# Side chain by side chain: a minibinder for an HTH domain protein

The target is an HTH domain-containing protein from Eubacteriales, possibly a single domain of it: MDAMERRCQIIEILCDAKMRVKMRDLASRFNVSVRTIRTDVDFLSITYPIETTRGRYNGGISFVEGYRPKNSRLTSVQRDFLHRVMPKVSKSDQEIIQSILHDFALTQ

The starting design is an 81-residue minibinder: SSPVERMAEIVAEAIERGNPDLAFEAFFENGLTDPEVVLAIFRRAIELLEERHPGDPALRRQAARMRRKLEEVERANAARQ

A model of the two together, with the target as the first chain:
């Protein structure tokens, strides 16, 4: 499993978690060192609002209270399809497709 | 523009829209895992946010938070070398 796929799964785990997630538990789950998990969390924390709480018993990581990732993304196939049809539709439909791409896809 | 500049534009735009999933997905789909490249992209994206939004206190605070976290990661990465 490469580092980016592991980081994607960490985001999913944090989305589903009802309480803080311990780095030690993530390390065991992915069969990597705690240092490796810390590197992943540091990377994710640059853009995602992740809190790290210290403590042997109640420490761990979570999203800040109230934050929920949008997680509404077009697949590569869907994005490519919209780009292919863009020149073939009306200007008003182009504006709609552009809105969809801006809201739900990576920029090209 | 350079690949780093293109990725930095995508990351900055994702933050401007309040949607970090778009930034993460860009890294994922392009297989960008080299720490030096990733950190360069973030550094440039933070510069873009600071340049574009000097009068927006919320985005300035967010860019400042991202910069502090980036600097932590840079220090940790340098210590490993």
């Amino acid at each position: 499993m490469d580092a980016m796929e592991r980081r994607c799964q960490i985001i999913e785990i944090l989305c589903d978690a009802k309480m803080r997630v311990k780095m030690r538990d993530l390390a065991s789950r992915f069969n990597v060192s705690v240092r490796t998990i810390r590197t992943d969390v540091d990377f994710l924390s640059i853009t995602y609002p992740i809190e790290t709480t210290r403590g042997r018993y109640n420490g761990g990581i979570s999203f800040v209270e109230g934050y929920r990732p949008k997680n509404s993304r077009l697949t590569s196939v869907q994005r490519d399809f919209l780009h292919r049809v863009m020149p073939k539709v009306s200007k008003s439909d182009q504006e709609i497709i552009q809105s969809i791409l801006h809201d739900f896809a990576l920029t090209q | 523009s350079s690949p780093v500049e293109r990725m930095a534009e995508i990351v900055a735009e994702a933050i401007e829209r309040g949607n970090p999933d778009l930034a993460f997905e860009a890294f994922f789909e392009n297989g960008l895992t080299d720490p030096e490249v990733v950190l360069a992209i973030f550094r440039r994206a933070i510069e873009l946010l600071e340049e574009r939004h000097p009068g927006d206190p919320a985005l300035r605070r967010q860019a400042a938070r991202m910069r502090r976290k980036l600097e932590e990661v840079e220090r940790a990465n340098a210590a490993r070398q």

The site centres on a largely hydrophobic stretch of the target, made of F43, L44, I46, T47 and Y48, with M4, R7 and C8 alongside. The target's K70, R73 and R79 add positive charge, and its tail offers L106. The binder meets this surface mainly through helix 2, supported by helices 1, 3 and 4.

All the structures and outcomes here are computed predictions, untested in the lab. Each variant is built on, and compared with, the best design so far: the incumbent.

## F28A

The binder's F28, on helix 2, rests against target M4 and E5. With alanine in its place, the variant comes out far ahead in the prediction and becomes the incumbent.

A28 still touches target M4. Binder F24 gains target I11 and L106, although binder R17 and L22 lose contacts with the tail. The rigid ring at 28 probably keeps helix 2 from settling into the site.

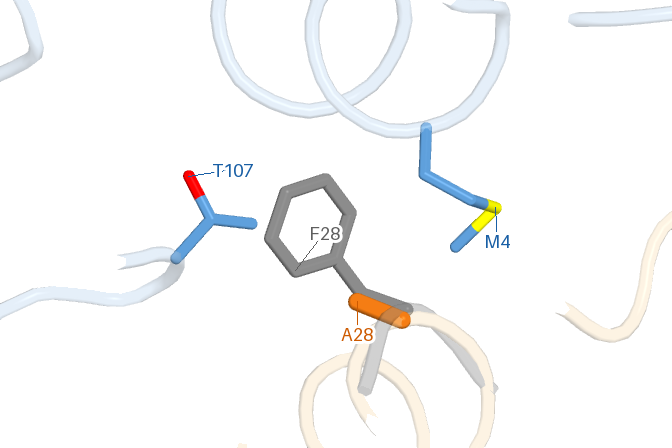
F28A near target M4 and T107, with the old binder laid onto the new pose (old side chain gray, new one orange, target residues blue). These views use one predicted model apiece and draw its polar contacts as dashes; only those that persist from model to model count as bonds in the text.

## R65V

R65, on binder helix 4, has no consistent partner on the target. Changing it to valine puts the variant behind in the prediction, so arginine stays.

V65 finds no partner either, and the small shifts elsewhere offer no clear explanation. Valine branches close to the backbone and may suit this helix poorly.

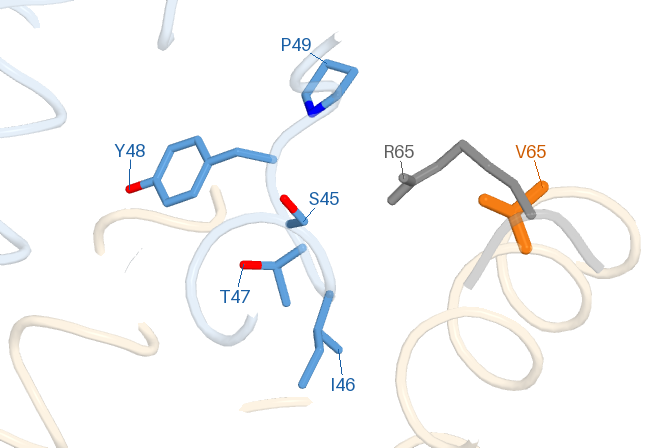
R65V beside the target stretch from S45 to P49.

## D21L and F24W

Both changes fall on binder helix 2. D21 hydrogen-bonds to target Y48 and forms a salt bridge with R73, while F24 lies among target residues including M4, I11, F43 and L44. The pair comes out ahead in the prediction, and both changes are carried forward.

The pose shifts. L21 meets target C8, I11 and R73 and keeps the backbone hydrogen bond to Y48. W24 retains much of the old packing and adds a hydrogen bond to target T47. Leucine plausibly suits the nonpolar surroundings, and tryptophan offers a broad ring with a hydrogen-bond donor, but their contributions cannot be separated.

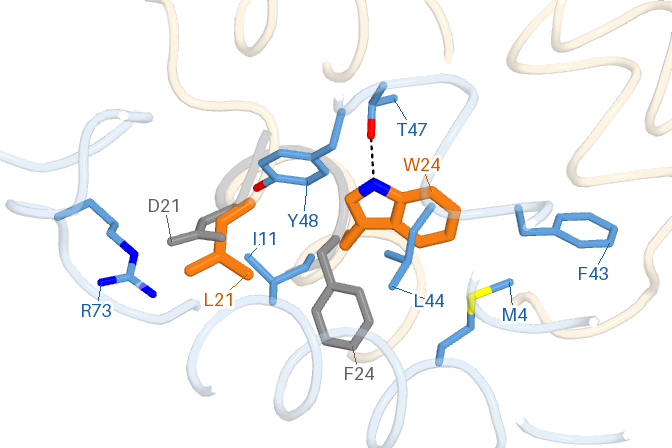
D21L and F24W among target M4, I11, F43, L44, T47, Y48 and R73, with the old binder laid onto the new pose.

## A26R

A26, on binder helix 2, makes no lasting contact with the target. Arginine here comes out about level in the prediction and is not kept.

R26 hydrogen-bonds to the backbone of target Q108. That is the very end of the chain, where flexibility may make such a bond worth little.

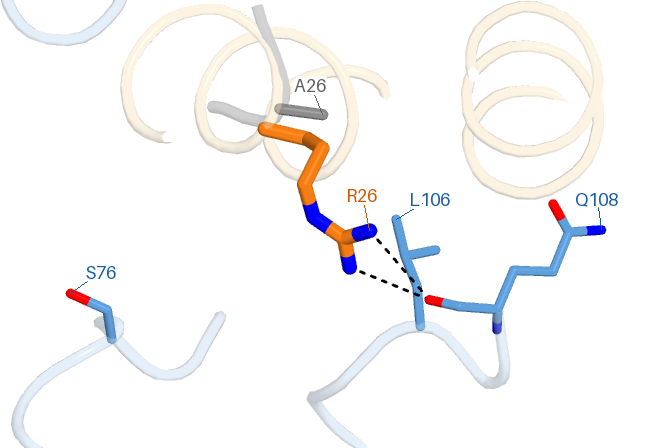
A26R with target S76, L106 and Q108.

## E29N

Further along helix 2, the binder's E29 touches target S76 and forms a salt bridge with R79. Asparagine leaves the prediction essentially unchanged, and the incumbent stands.

N29 gives up both contacts, which suggests that this charge pair contributes little, perhaps because water competes for it.

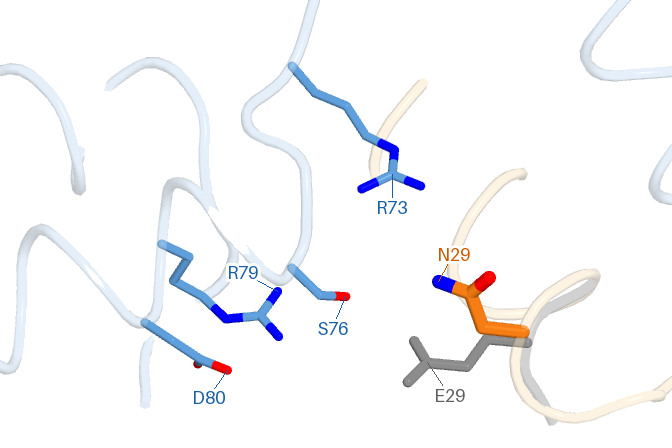
E29N with target R73, S76, R79 and D80.

## E13G

E13, on binder helix 1, lies against target L106 and hydrogen-bonds to T107. The glycine variant roughly ties in the prediction, so E13 remains.

Both contacts vanish, as does the bond from binder R17 to the backbone of target A105. These links to the tail appear dispensable.

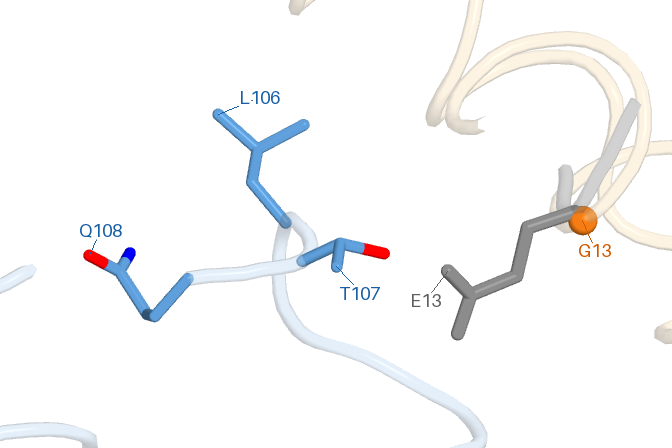
E13G beside target L106, T107 and Q108.

## W24L and E25V

On binder helix 2, W24 nestles among target M4, R7, I11, F43 and L44 and bonds to T47. Its neighbour E25 touches target C8, close to the like-charged E12. With leucine and valine in their places, the variant falls far behind in the prediction and is dropped.

L24 reaches target R7, C8, F43 and L44 but loses M4, I11 and T47, while V25 leans on target R73. A likely cause is that leucine underfills the space and cannot make the hydrogen bond, though valine in a helix may share the blame.

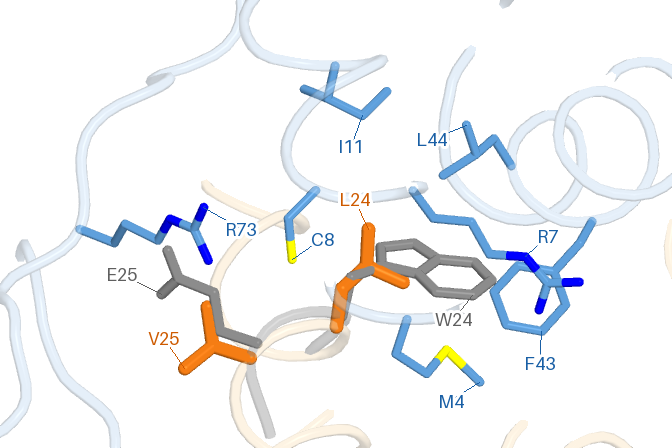
W24L and E25V among target M4, R7, C8, I11, F43, L44 and R73.

## N19Y and P20Y

The binder's loop residue N19 touches target K70, and P20, at the start of helix 2, touches target Y48. Tyrosines at both positions come out about even in the prediction, and neither is adopted.

Y19 spreads over target K70, N71 and S72, and Y20 over target T47 and Y48. Binder helix 1 meanwhile loses contacts with target T47 and the tail, possibly cancelling any gain.

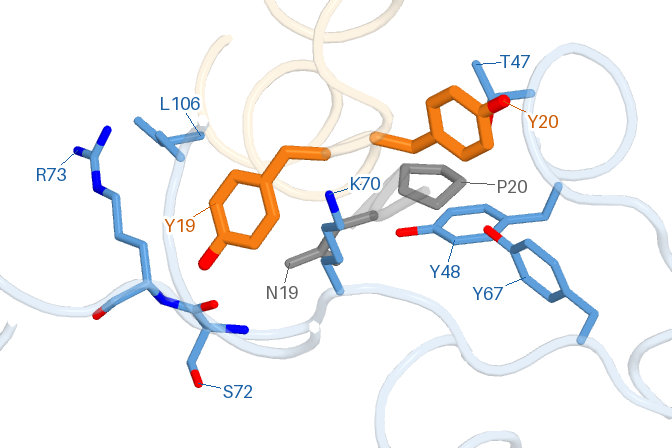
N19Y and P20Y with target T47, Y48, Y67, K70, S72, R73 and L106.

## P20S and A28K

Within binder helix 2, P20 sits against target Y48, and A28 against target M4 and E5. Serine and lysine move the prediction neither ahead nor behind to any real degree, so the incumbent holds.

S20 keeps target Y48, and K28 adds target C8 to the old contacts. Position 28 apparently need not be tiny: a flexible chain may adapt where a phenylalanine ring cannot.

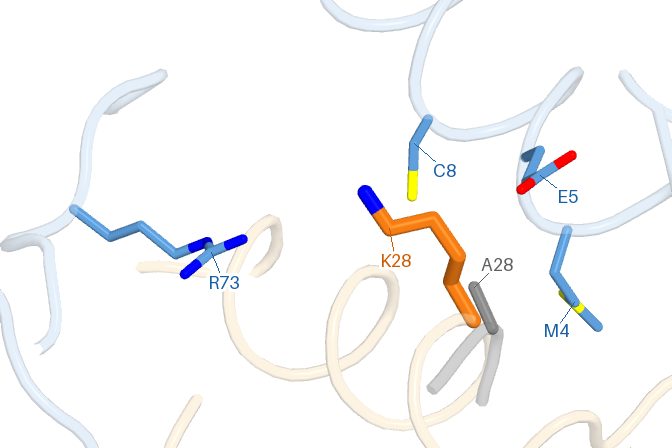
A28K with target M4, E5, C8 and R73.

## L32V and Q62R

L32, in a binder loop, only grazes target M4, and Q62 on helix 4 has no regular partner. The valine and arginine variant comes out roughly level in the prediction and is set aside.

The new side chains are just as peripheral. Binder R65 picks up target P49 and a bond to the Y48 backbone, with no evident benefit.

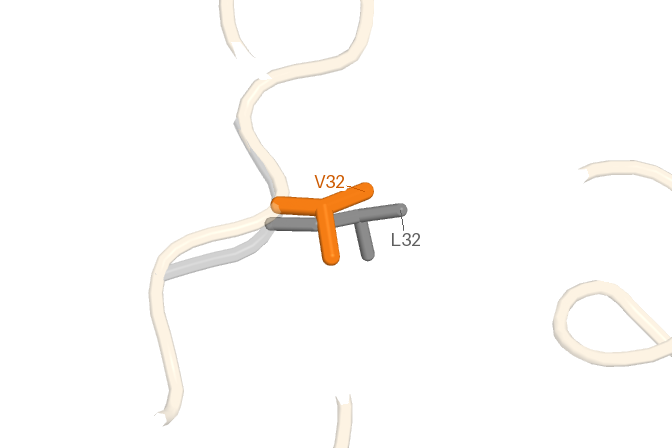
L32V, with no target residue close enough to be drawn.

## R65F

In the incumbent, R65 on binder helix 4 just brushes target P49. Phenylalanine makes little difference to the prediction, and arginine is retained.

F65 settles against target Y48 and P49, and binder M66 reaches target I46. Since arginine is replaceable here, the earlier setback may reflect valine's shape more than the lost charge, although the incumbent has changed in between.

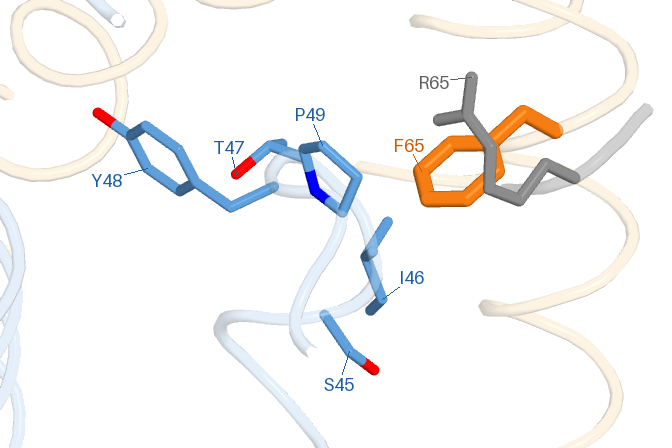
R65F beside target S45, I46, T47, Y48 and P49.

## E13F and L39K

The binder's E13 contacts target L106 and T107, while L39, on helix 3, rests on target F43. Changed to phenylalanine and lysine, they give a near tie in the prediction and are not carried forward.

F13 has no stable hold on the tail. K39 still touches target F43, presumably through the nonpolar part of its side chain.

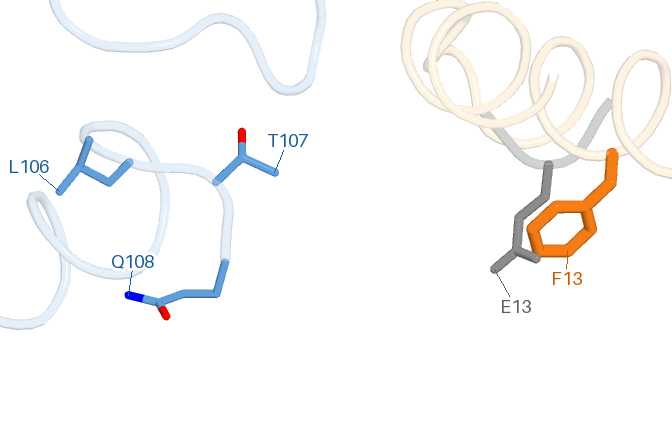
E13F near target L106, T107 and Q108.

## A26Q

Glutamine replaces A26, the helix 2 residue with no lasting target contact. The variant comes out about even in the prediction, and alanine stays.

Q26 merely skims target L106, while binder R17 and N19 gain hydrogen bonds to the tail. As with arginine here, extra polar links to that region seem to add little.

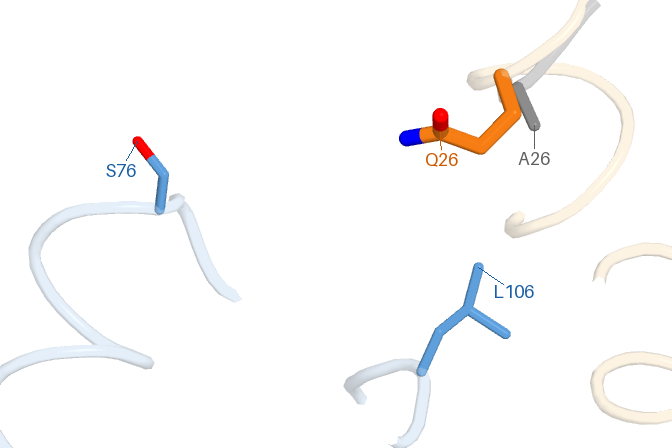
A26Q with target S76 and L106.

## N19E and F27Y

Binder N19 touches target K70 from its loop, and F27 touches target M4 from helix 2. With glutamate and tyrosine, the prediction hardly moves, leaving the incumbent in place.

E19 hydrogen-bonds to the side chain and backbone of target S72, and Y27 keeps target M4. Bonds to target A105 and T107 disappear, so this may simply trade one set of polar contacts for another.

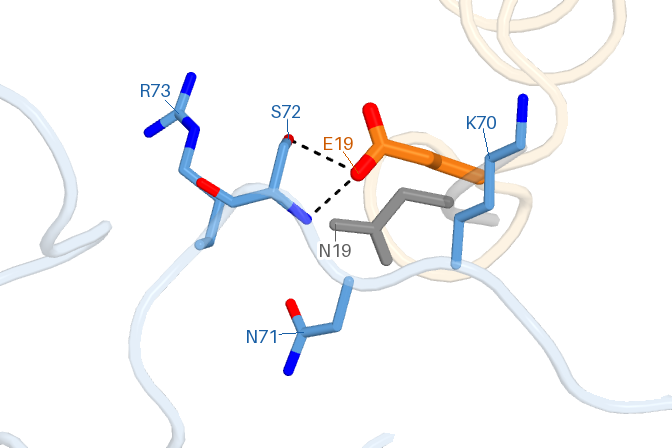
N19E beside target K70, N71, S72 and R73.

## E25N

E25, on binder helix 2, touches target C8 and puts a negative charge near target E12. Neutral asparagine comes out about level in the prediction and is not taken up.

N25 hydrogen-bonds to target R73 instead. The charge repulsion is therefore probably mild, and losing this glutamate is unlikely by itself to explain the W24L and E25V result.

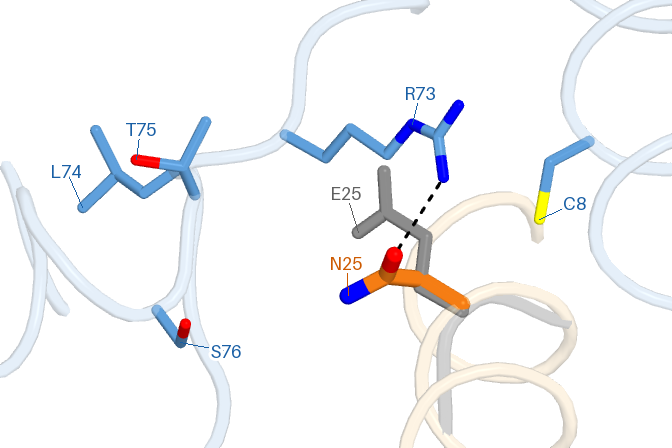
E25N with target C8, R73, L74, T75 and S76.

## L39K and L70P

The binder's L39 rests on target F43, and L70, within helix 4, lightly brushes target I46. Lysine and proline leave the variant far behind in the prediction, and both leucines stay.

K39 keeps target F43, and P70 meets target D42. Because L39K is tolerated alongside E13F, suspicion falls on proline, though it is not tested alone. Lacking a backbone NH, it could disrupt the helix that covers target I46.

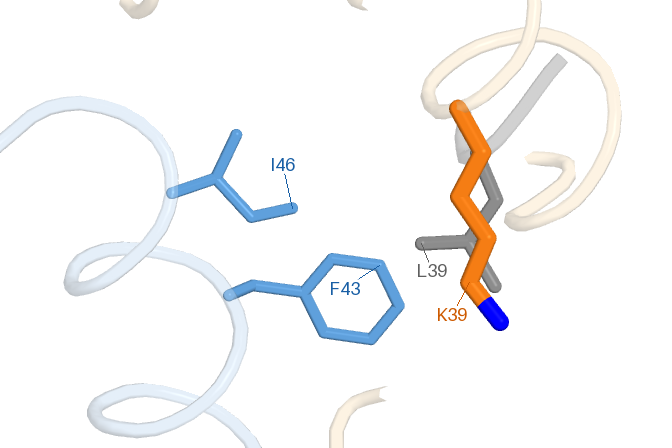
L39K with target F43 and I46.

## L39F

Here L39, on binder helix 3 next to target F43, becomes phenylalanine. The prediction puts the variant roughly on a par with the incumbent, which is kept.

F39 touches the same target ring and finds no new partner, suggesting that this position accepts extra bulk without profiting from it.

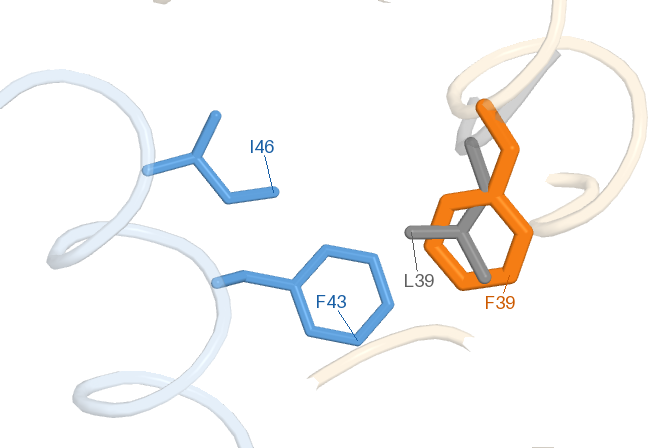
L39F with target F43 and I46.

## L39I and K69L

Binder L39 contacts target F43, and K69, on helix 4, lies along target S45 and I46. Isoleucine and leucine together come out about level in the prediction and are not retained.

I39 only grazes target F43, while L69 keeps target I46 and loses S45. Neither position seems to demand an exact shape.

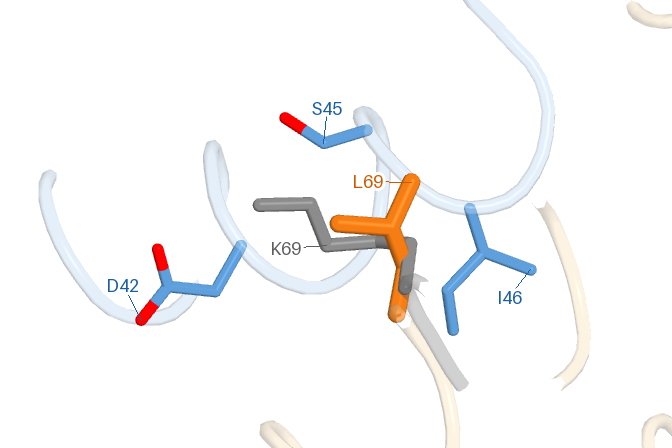
K69L with target D42, S45 and I46.

## The best design and what the target wants

The best design overall carries F28A, D21L and F24W. It comes out far ahead of the start in the prediction, with a confidently modelled interface.

Its sequence is: SSPVERMAEIVAEAIERGNPLLAWEAFAENGLTDPEVVLAIFRRAIELLEERHPGDPALRRQAARMRRKLEEVERANAARQ

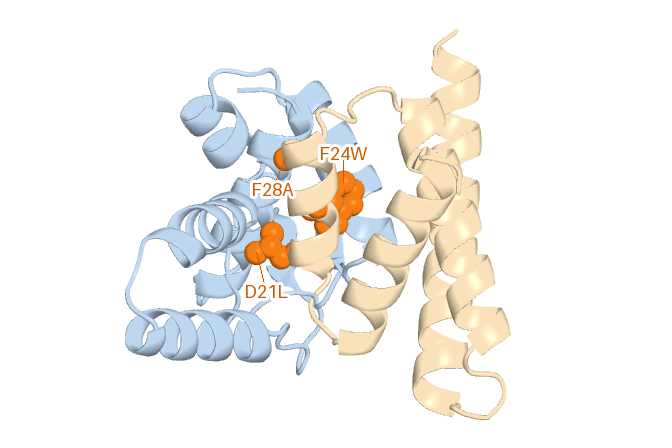
The whole final complex, with the target pale blue, the binder pale orange and the side chains that differ from the start as orange spheres.

The predictions favor an interface carried by binder helix 2. They prefer tryptophan at 24, spanning target M4, I11, F43 and L44 and bonding to T47, together with leucine at 21 against target C8 and I11. At 28, facing target M4, alanine does far better than phenylalanine, and flexible lysine appears acceptable.

Around that centre, the binder's V38, F42 and V73 provide nonpolar cover for target F43 and I46, though no variant tests them. Binder positions 13, 19, 26, 29 and 39 are permissive, and adding hydrogen bonds to the target's loops and tail brings no predicted gain.

The things to avoid, according to the predictions, are a phenylalanine ring at 28, a smaller side chain at 24 combined with valine at 25, and residues likely to strain helix 4, such as valine at 65 or proline at 70, even where the side chain being replaced scarcely touches the target.